# Editing a minibinder against an Amycolatopsis DUF6292 protein

The surface this binder covers is mostly β-strand, bordered by a short stretch of helix and several loops. It mixes aromatic and aliphatic side chains with cysteines, exposed backbone groups and a good deal of negative charge. It belongs to a DUF6292 domain-containing protein from Amycolatopsis, and the sequence used may be just one domain of that protein.

Target: MDIDDSTPQWRRLCHYVSEVAVAVGVGPEACCCSPDTRANAYIAVEHRIPRYAERDVALLWDEENGWAVAVETGCGEDLLVLHYLDGEITPAPDVVADFLDSVVLSTPAATPHPIG

Starting 64-residue minibinder: SSSSSSSSFIQRQRAINRYIRRVKALLKRGKAEDIEEVIEEAREEFDPEEFEEFLEKLELILNA

The two are predicted to dock like this:
Amino acid sequence: MDIDDSTPQWRRLCHYVSEVAVAVGVGPEACCCSPDTRANAYIAVEHRIPRYAERDVALLWDEENGWAVAVETGCGEDLLVLHYLDGEITPAPDVVADFLDSVVLSTPAATPHPIG
Amino acid sequence: SSSSSSSSFIQRQRAINRYIRRVKALLKRGKAEDIEEVIEEAREEFDPEEFEEFLEKLELILNA
């Protein structure tokens, strides 16, 4: 059964996603929620992940898996999901922002000079 | 595998945001005069509903 986009639950989800967008430094133009049979959201973040510096980065959300950080791939390919946020499906926006920052820090640029 | 079920919303957002990100980059570089070319590319790429969504997001950026 499709989610009616006038329900209180859907409006709360959209508001929550917009708060996450603000917490990660983007505005309403960068995020969207789907009212389809499964709630989904997409946030086009401006962060760059050093290992994937040429790729756009997104936060994905769905009601089954919660948040994930992904990088864009070639046309017709699936997004490359790097990490899922463990724990709650809808954690506080600051938790999501900290998660994104941690993925950026834990995925460094090209290997430093190997000494060996 | 090429089903449009759970991925159709995501694919639309990926496509729209590819153009929105280009607009943002142009604005950061002070090249707002080049935005018209991005709009025309989006018009050619998108169906009417996708293009309207792109324009709504563009309006948010330009009026921010």

At the start, the binder's first helix lay across the target's strands, while its third helix met the target around P28 and E29. All structures and binding effects here are computed, reflecting a model's judgment of each interface and no measurement. Each variant was built on the best design so far, called the baseline, and compared with it.

## 1. K28Y + L60N

K28Y + L60N scored far below the starting design. Binder K28, in the first helix, had formed a salt bridge with target E46, and L60, in the third, had packed against target P28 and E29. The variant gave no reliable pose, so its contacts could not be read. Removing a charge pair and making a hydrophobic contact polar could both be costly, but their effects cannot be separated.

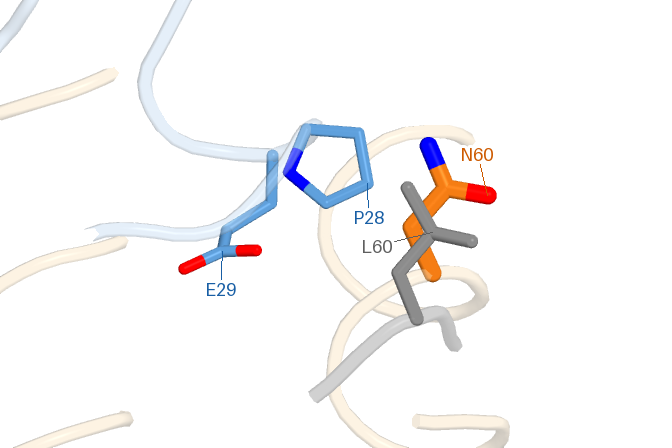
Binder L60N near target P28 and E29, with the old side chain gray, the new one orange and target residues blue. Here and below, any dashes link polar atoms that lie close in one sampled model; some don't hold up in repeat predictions, and the text doesn't count them.

## 2. N17T + E53L

Predicted binding was much weaker with N17T + E53L. In the first helix, T17 packed on target Y42 and A44 just as asparagine had. In the third, L53 lost the glutamate's faint contact with target C32. The larger changes were indirect: binder F9 left target N40 and A41, Q13 left target Y42, and R21 came close to the like-charged target R48. The first helix may have been seated less well, through either edit.

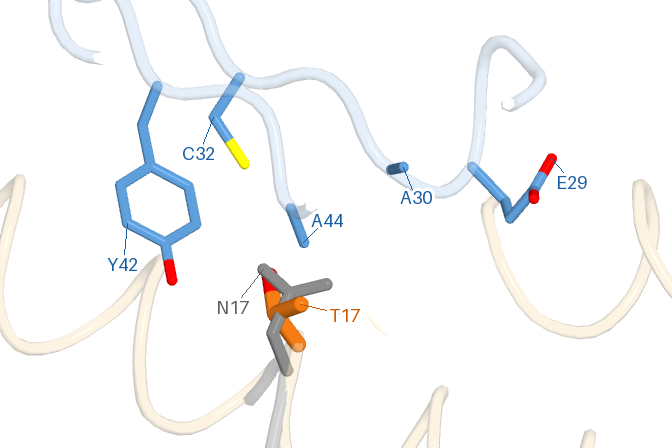
N17T among target E29, A30, C32, Y42 and A44.

## 3. Q13N + K57A

Q13N + K57A was expected to reduce affinity sharply. One methylene shorter, binder N13 still touched target C32 but no longer reached Y42. K57, in the third helix, had hydrogen-bonded to the backbone of target E29 and C31, which alanine's methyl group cannot do. Binder F9 also slid from target C32, C33 and N40 toward P35. Lost reach at either edited position could have contributed.

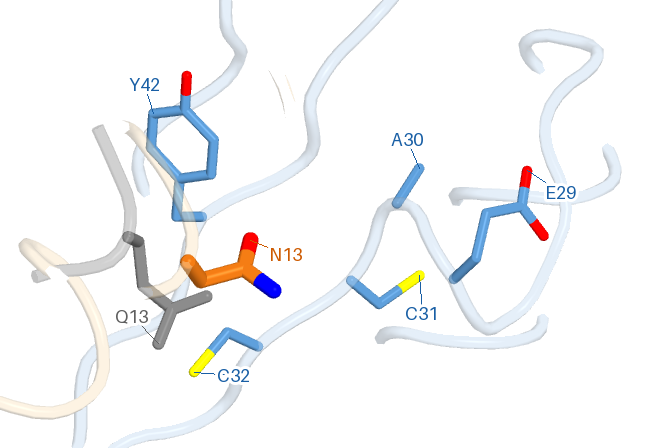
Q13N with target C31, C32 and Y42.

## 4. Q13M

On its own, Q13M was predicted to weaken binding. Methionine kept the contact with target C32 but lost Y42, and binder F9, one helical turn away, traded target C32, N40 and A41 for P35. Methionine is about as long as glutamine, so the polar amide or its shape may matter here.

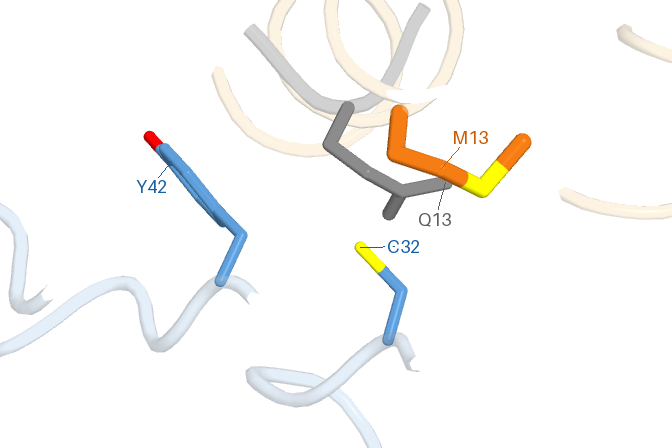
Q13M beside target C32 and Y42.

## 5. I61A

The single edit I61A scored far below the baseline. Near the end of the third helix, alanine still touched target E29, so the local contacts explain little. Farther away, binder F9 lost target N40 and A41, R14 lost its hydrogen bond to target T73, and R21 approached target R48, despite a new bond from binder Q13 to the target's E29 backbone. Isoleucine's bulk may have helped hold the binder's helices in position.

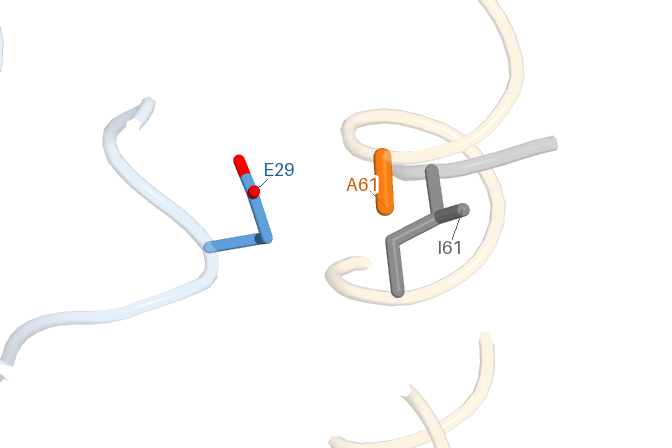
I61A next to target E29.

## 6. N17Q

N17Q was predicted to strengthen binding, and it became the new baseline. Binder Q17 kept the packing on target Y42 and A44, added A30, and hydrogen-bonded to the backbone of target E29. The extra methylene probably let the amide reach a backbone group that asparagine could not. Binder K57 gave up its own bond to that residue's backbone, apparently an affordable exchange.

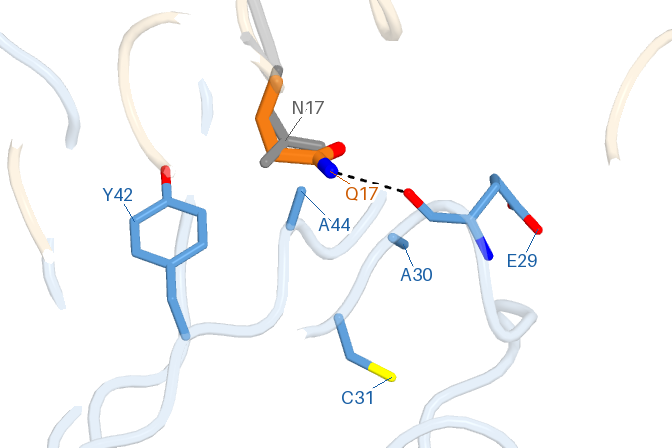
N17Q with target E29, A30, Y42 and A44.

## 7. R18P + L60A

Against the N17Q baseline, R18P + L60A was expected to reduce affinity greatly. Binder R18 had only grazed target C75, and proline made no lasting contact. However, proline lacks a backbone NH and tends to distort a helix from within. Meanwhile, A60 lost the leucine's packing on target P28 and E29. Either a disturbed first helix or the missing packing could account for the drop.

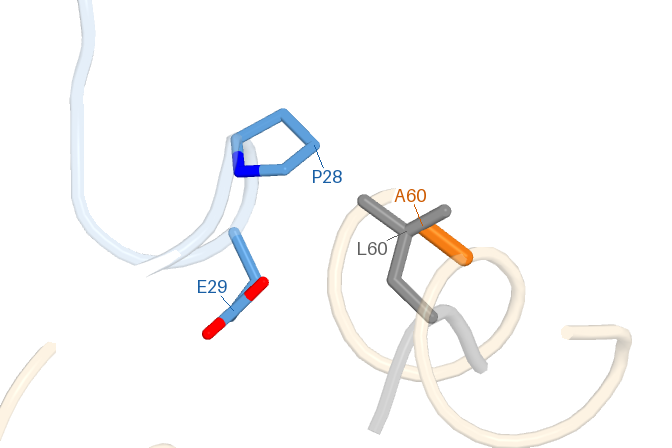
L60A opposite target P28 and E29.

## 8. Q13L + K28I

Predicted binding was weaker for Q13L + K28I. Binder L13 touched target C32 and Y42 as glutamine had, yet F9 again lost target C32, N40 and A41. Uncharged I28 could not replace the salt bridge to target E46 and made no stable contact. The pairing leaves open which loss mattered more.

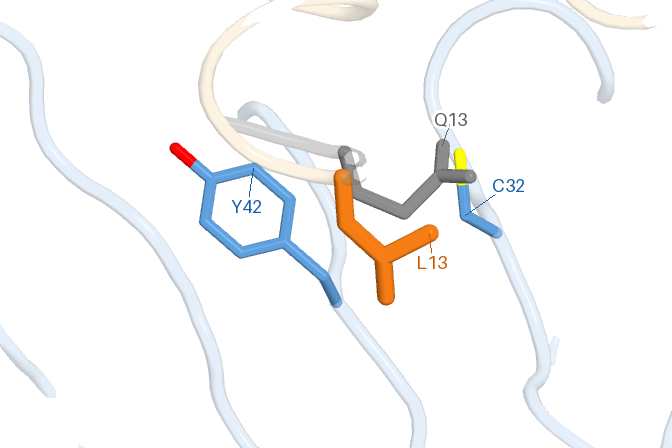
Q13L between target C32 and Y42.

## 9. R14K + K24H

R14K + K24H scored below the baseline. Binder R14, in the first helix, had packed on target Y42, E72 and L79, formed a salt bridge with E72, and hydrogen-bonded to T73 and the E77 backbone. Lysine retained only the E72 packing and the E77 bond. Further along the helix, H24 touched and hydrogen-bonded to target E29 but lost the lysine's salt bridges to E29 and E46. A mostly neutral histidine plausibly suits those acids less well, though neither edit was isolated.

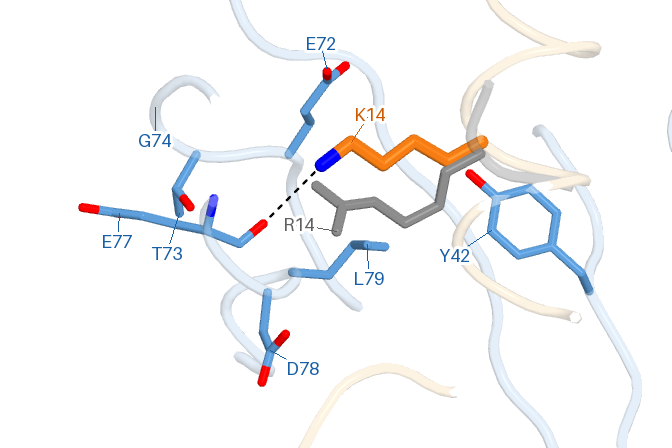
R14K near target Y42, E72, T73, E77 and L79.

## 10. R14V

R14V left predicted binding about the same, and the baseline stayed. Valine gave up the arginine's salt bridge and hydrogen bonds but packed on target Y42, E72, E77 and L79. Its binder neighbours gained contacts too: F9 with target Y42, I10 with L79, and Q11 with E77. Closer packing seems to have offset the polar losses, so this position did not need a positive charge.

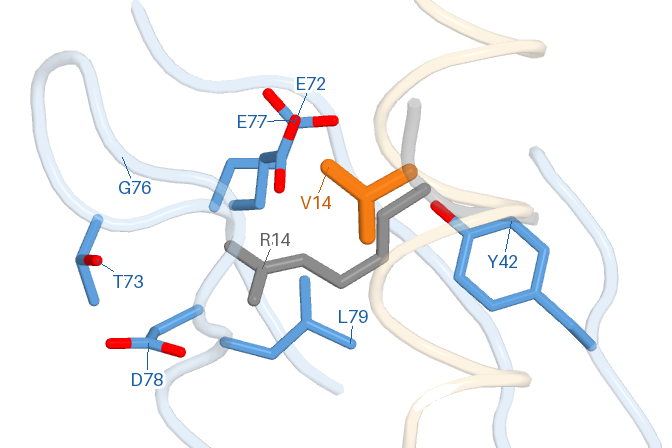
R14V with target Y42, E72, E77 and L79.

## 11. K57N

K57N scored level with the baseline and was not kept. Binder N57 still packed on target E29 but lost the hydrogen bond to the C31 backbone. With Q17 in place, that bond and the lysine's charge appeared to contribute little.

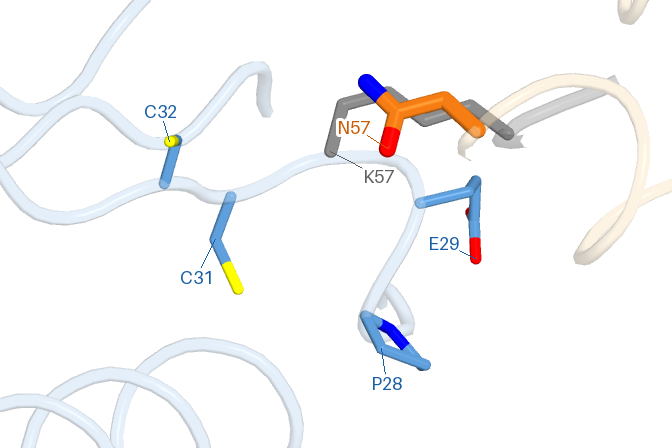
K57N beside target E29 and C31.

## 12. E53A

E53A was expected to reduce affinity. Binder E53 had hardly touched target C32, and alanine made no consistent contact. As in the variant containing E53L, binder F9 lost target N40 and A41, and Q13 lost target Y42. This suggests that the glutamate supports the interface indirectly, perhaps by helping to position the first helix.

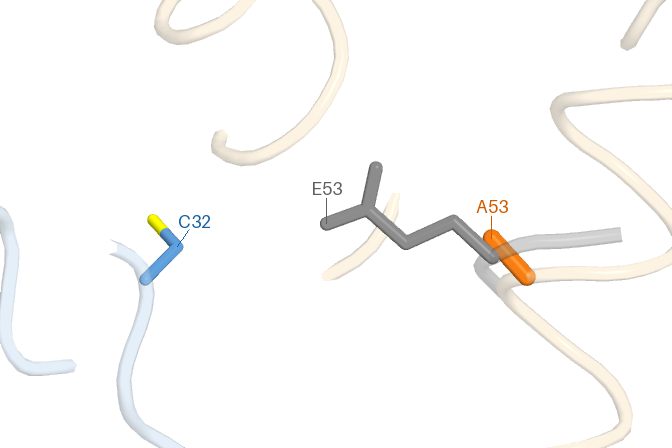
E53A near target C32.

## 13. R21M + K57R

With R21M + K57R, predicted binding was weaker. Binder R21 had reached from the first helix to pack on target A44, form a salt bridge with D56, and hydrogen-bond to the backbone of V45 and V57. Methionine merely packed on target E46 and D56. Binder R57 added a bond to the target's E29 backbone, but the pose shifted and F9 lost target C32, N40 and A41. Losing R21's guanidinium group is the likelier cause, although this pair cannot establish it.

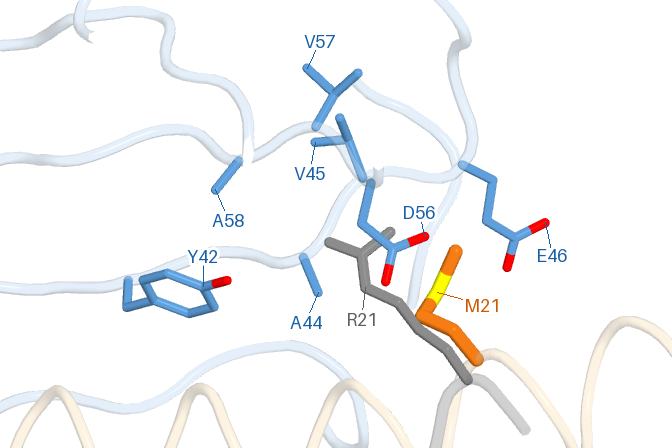
R21M among target A44, V45, E46, D56 and V57.

## 14. F9Y

F9Y was predicted to weaken binding. Early in the first helix, binder F9 had nestled against target C32, C33, S34, N40 and A41. Tyrosine hydrogen-bonded to the target's C33 backbone and touched C33, S34 and P35, leaving the rest behind. Binder R14 also lost its bond to target T73. The added hydroxyl probably displaced the ring, and the new bond did not make up for it.

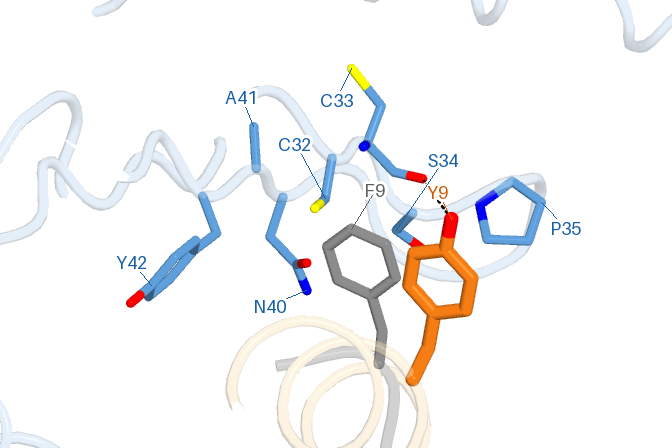
F9Y with target C32, C33, S34, P35, N40 and A41.

## 15. Q17H

Q17H scored below the baseline. Histidine preserved the packing on target A30, Y42 and A44 but lacked the hydrogen bond to the E29 backbone. Since asparagine also lacked it, that bond is a good candidate for glutamine's advantage, with the flexible amide reaching where a rigid ring did not.

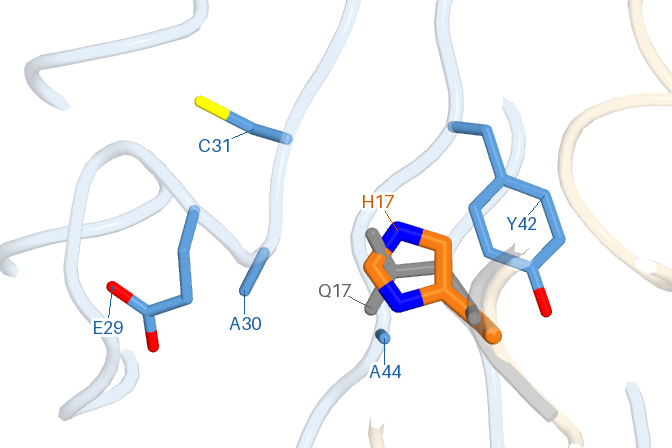
Q17H near target E29, A30, Y42 and A44.

## 16. F9N

Predicted binding was weaker with F9N. The small polar side chain hydrogen-bonded to target S34 and touched D36, but gave up the phenyl ring's broad packing. As with tyrosine, a new hydrogen bond seemed a poor trade for filling this site.

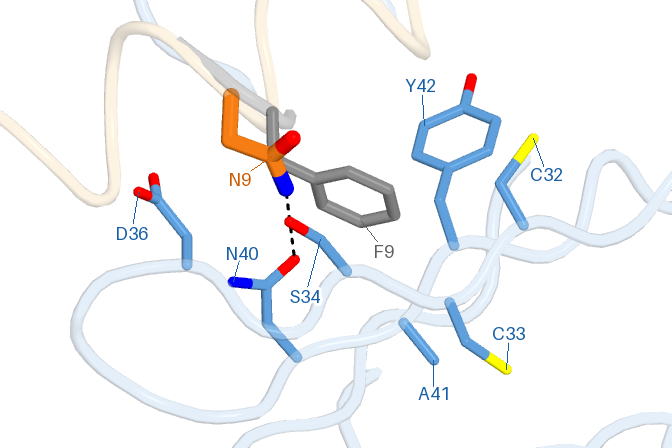
F9N with target C32, S34, D36, N40 and A41.

## 17. I20V + E53D

I20V + E53D was expected to reduce affinity. Binder position 20, in the first helix, only brushed target E29 before and after. D53 lost the slight contact with target C32, and binder R14 lost its bond to target T73. These small changes do not clearly explain the result. Each edit removes a carbon, which may have disturbed the binder's own structure.

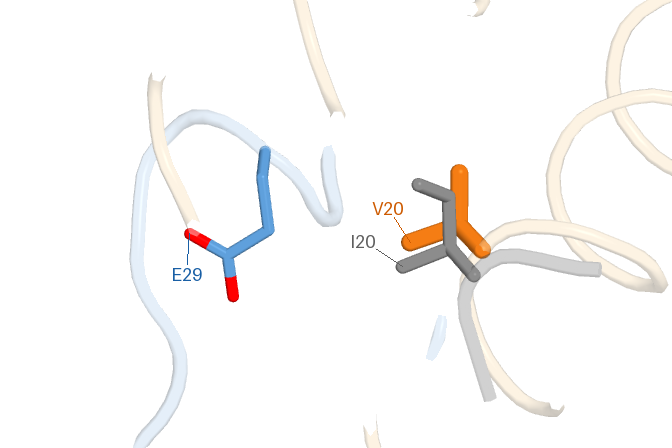
I20V beside target E29.

## 18. S4L + R14V

S4L + R14V scored above the baseline and replaced it, with N17Q retained. Binder S4, in the short N-terminal strand, had scarcely touched target D78. L4 packed on target V81 and made a backbone-to-backbone hydrogen bond with L79, as strands do when they pair. Binder V14 packed on target Y42, E77 and L79, with the same neighbouring gains as before. Because R14V alone was neutral, S4L probably supplied the improvement, perhaps by steadying the strand, though it may depend on V14.

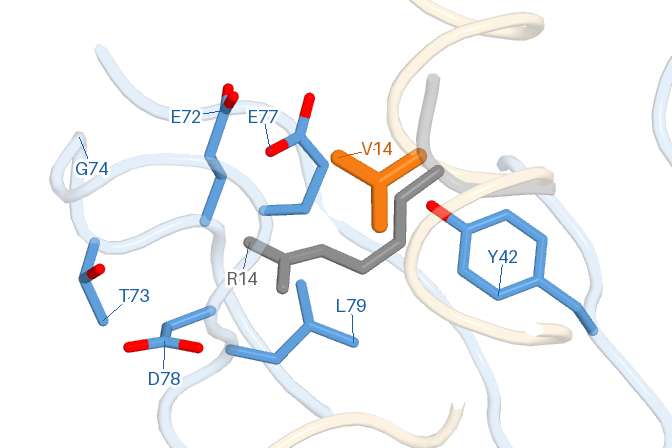
R14V alongside target Y42, E72, E77 and L79.

## 19. Q13M + F51Y

On this baseline, Q13M + F51Y was predicted to weaken binding. Binder M13 kept both target C32 and Y42 this time, and position 51, in the third helix, had no persistent target contact with either ring. The contacts therefore offer no explanation. Q13M had already scored lower alone, but an internal effect of F51Y is also possible.

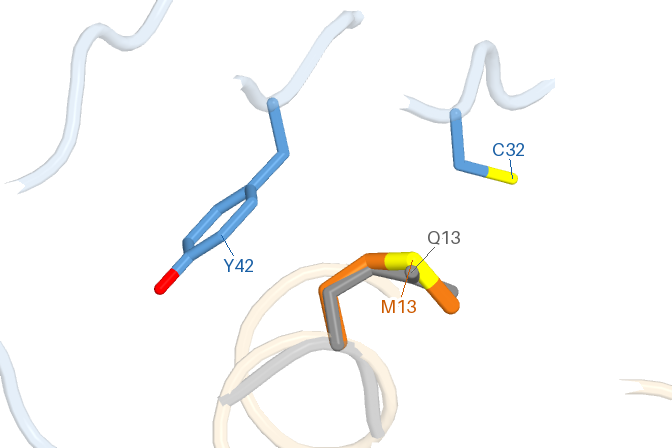
Q13M against target C32 and Y42.

## The resulting design

The best design overall was variant 18, carrying S4L + R14V + N17Q. It scored above the start, and its interface was predicted with confidence.

Final sequence: SSSLSSSSFIQRQVAIQRYIRRVKALLKRGKAEDIEEVIEEAREEFDPEEFEEFLEKLELILNA

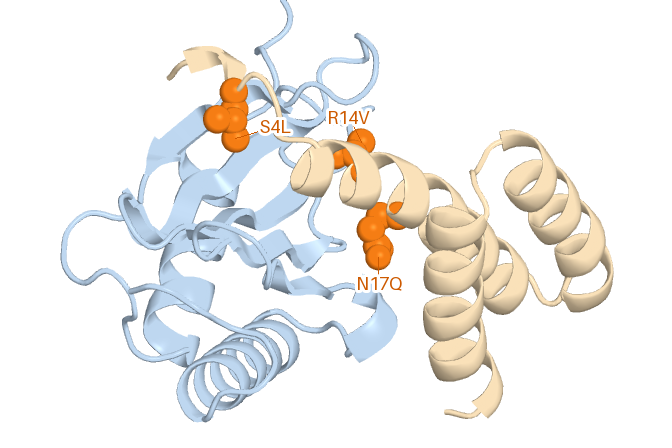
The whole final complex, with the target pale blue, the binder pale orange and side chains that differ from the start as orange spheres.

## What this target wants

The predictions favored a first helix with closely fitted side chains. Phenylalanine at binder position 9 covered target C32–S34 and N40–Y42, and both tyrosine and asparagine scored lower. Glutamine was preferred at 13, beside target C32 and Y42, and at 17, where it reached the target's E29 backbone. Position 14 accepted arginine or a compact valine against target Y42 and L79.

They also favored an N-terminal strand paired with the target. In the final model, binder S2 and L4 made backbone bonds to target V81 and L79, and the leucine added hydrophobic packing.

Positive side chains met the acidic patches: binder R21 at target D56, K24 at E29 and E46, K28 at E46, and, in the final model, R18 at E72 and E77. Keeping them is the cautious choice, although each was changed only alongside another edit. On the third helix, the predictions favored bulky hydrophobic residues at 61 and probably 60, near target P28 and E29, while 57 tolerated asparagine.

The modelled results argue against trading the F9 packing for a hydrogen bond, shrinking I61, and probably putting proline in the first helix. They also argue against treating a residue as expendable because it hardly meets the target, since every variant that changed binder E53 scored lower.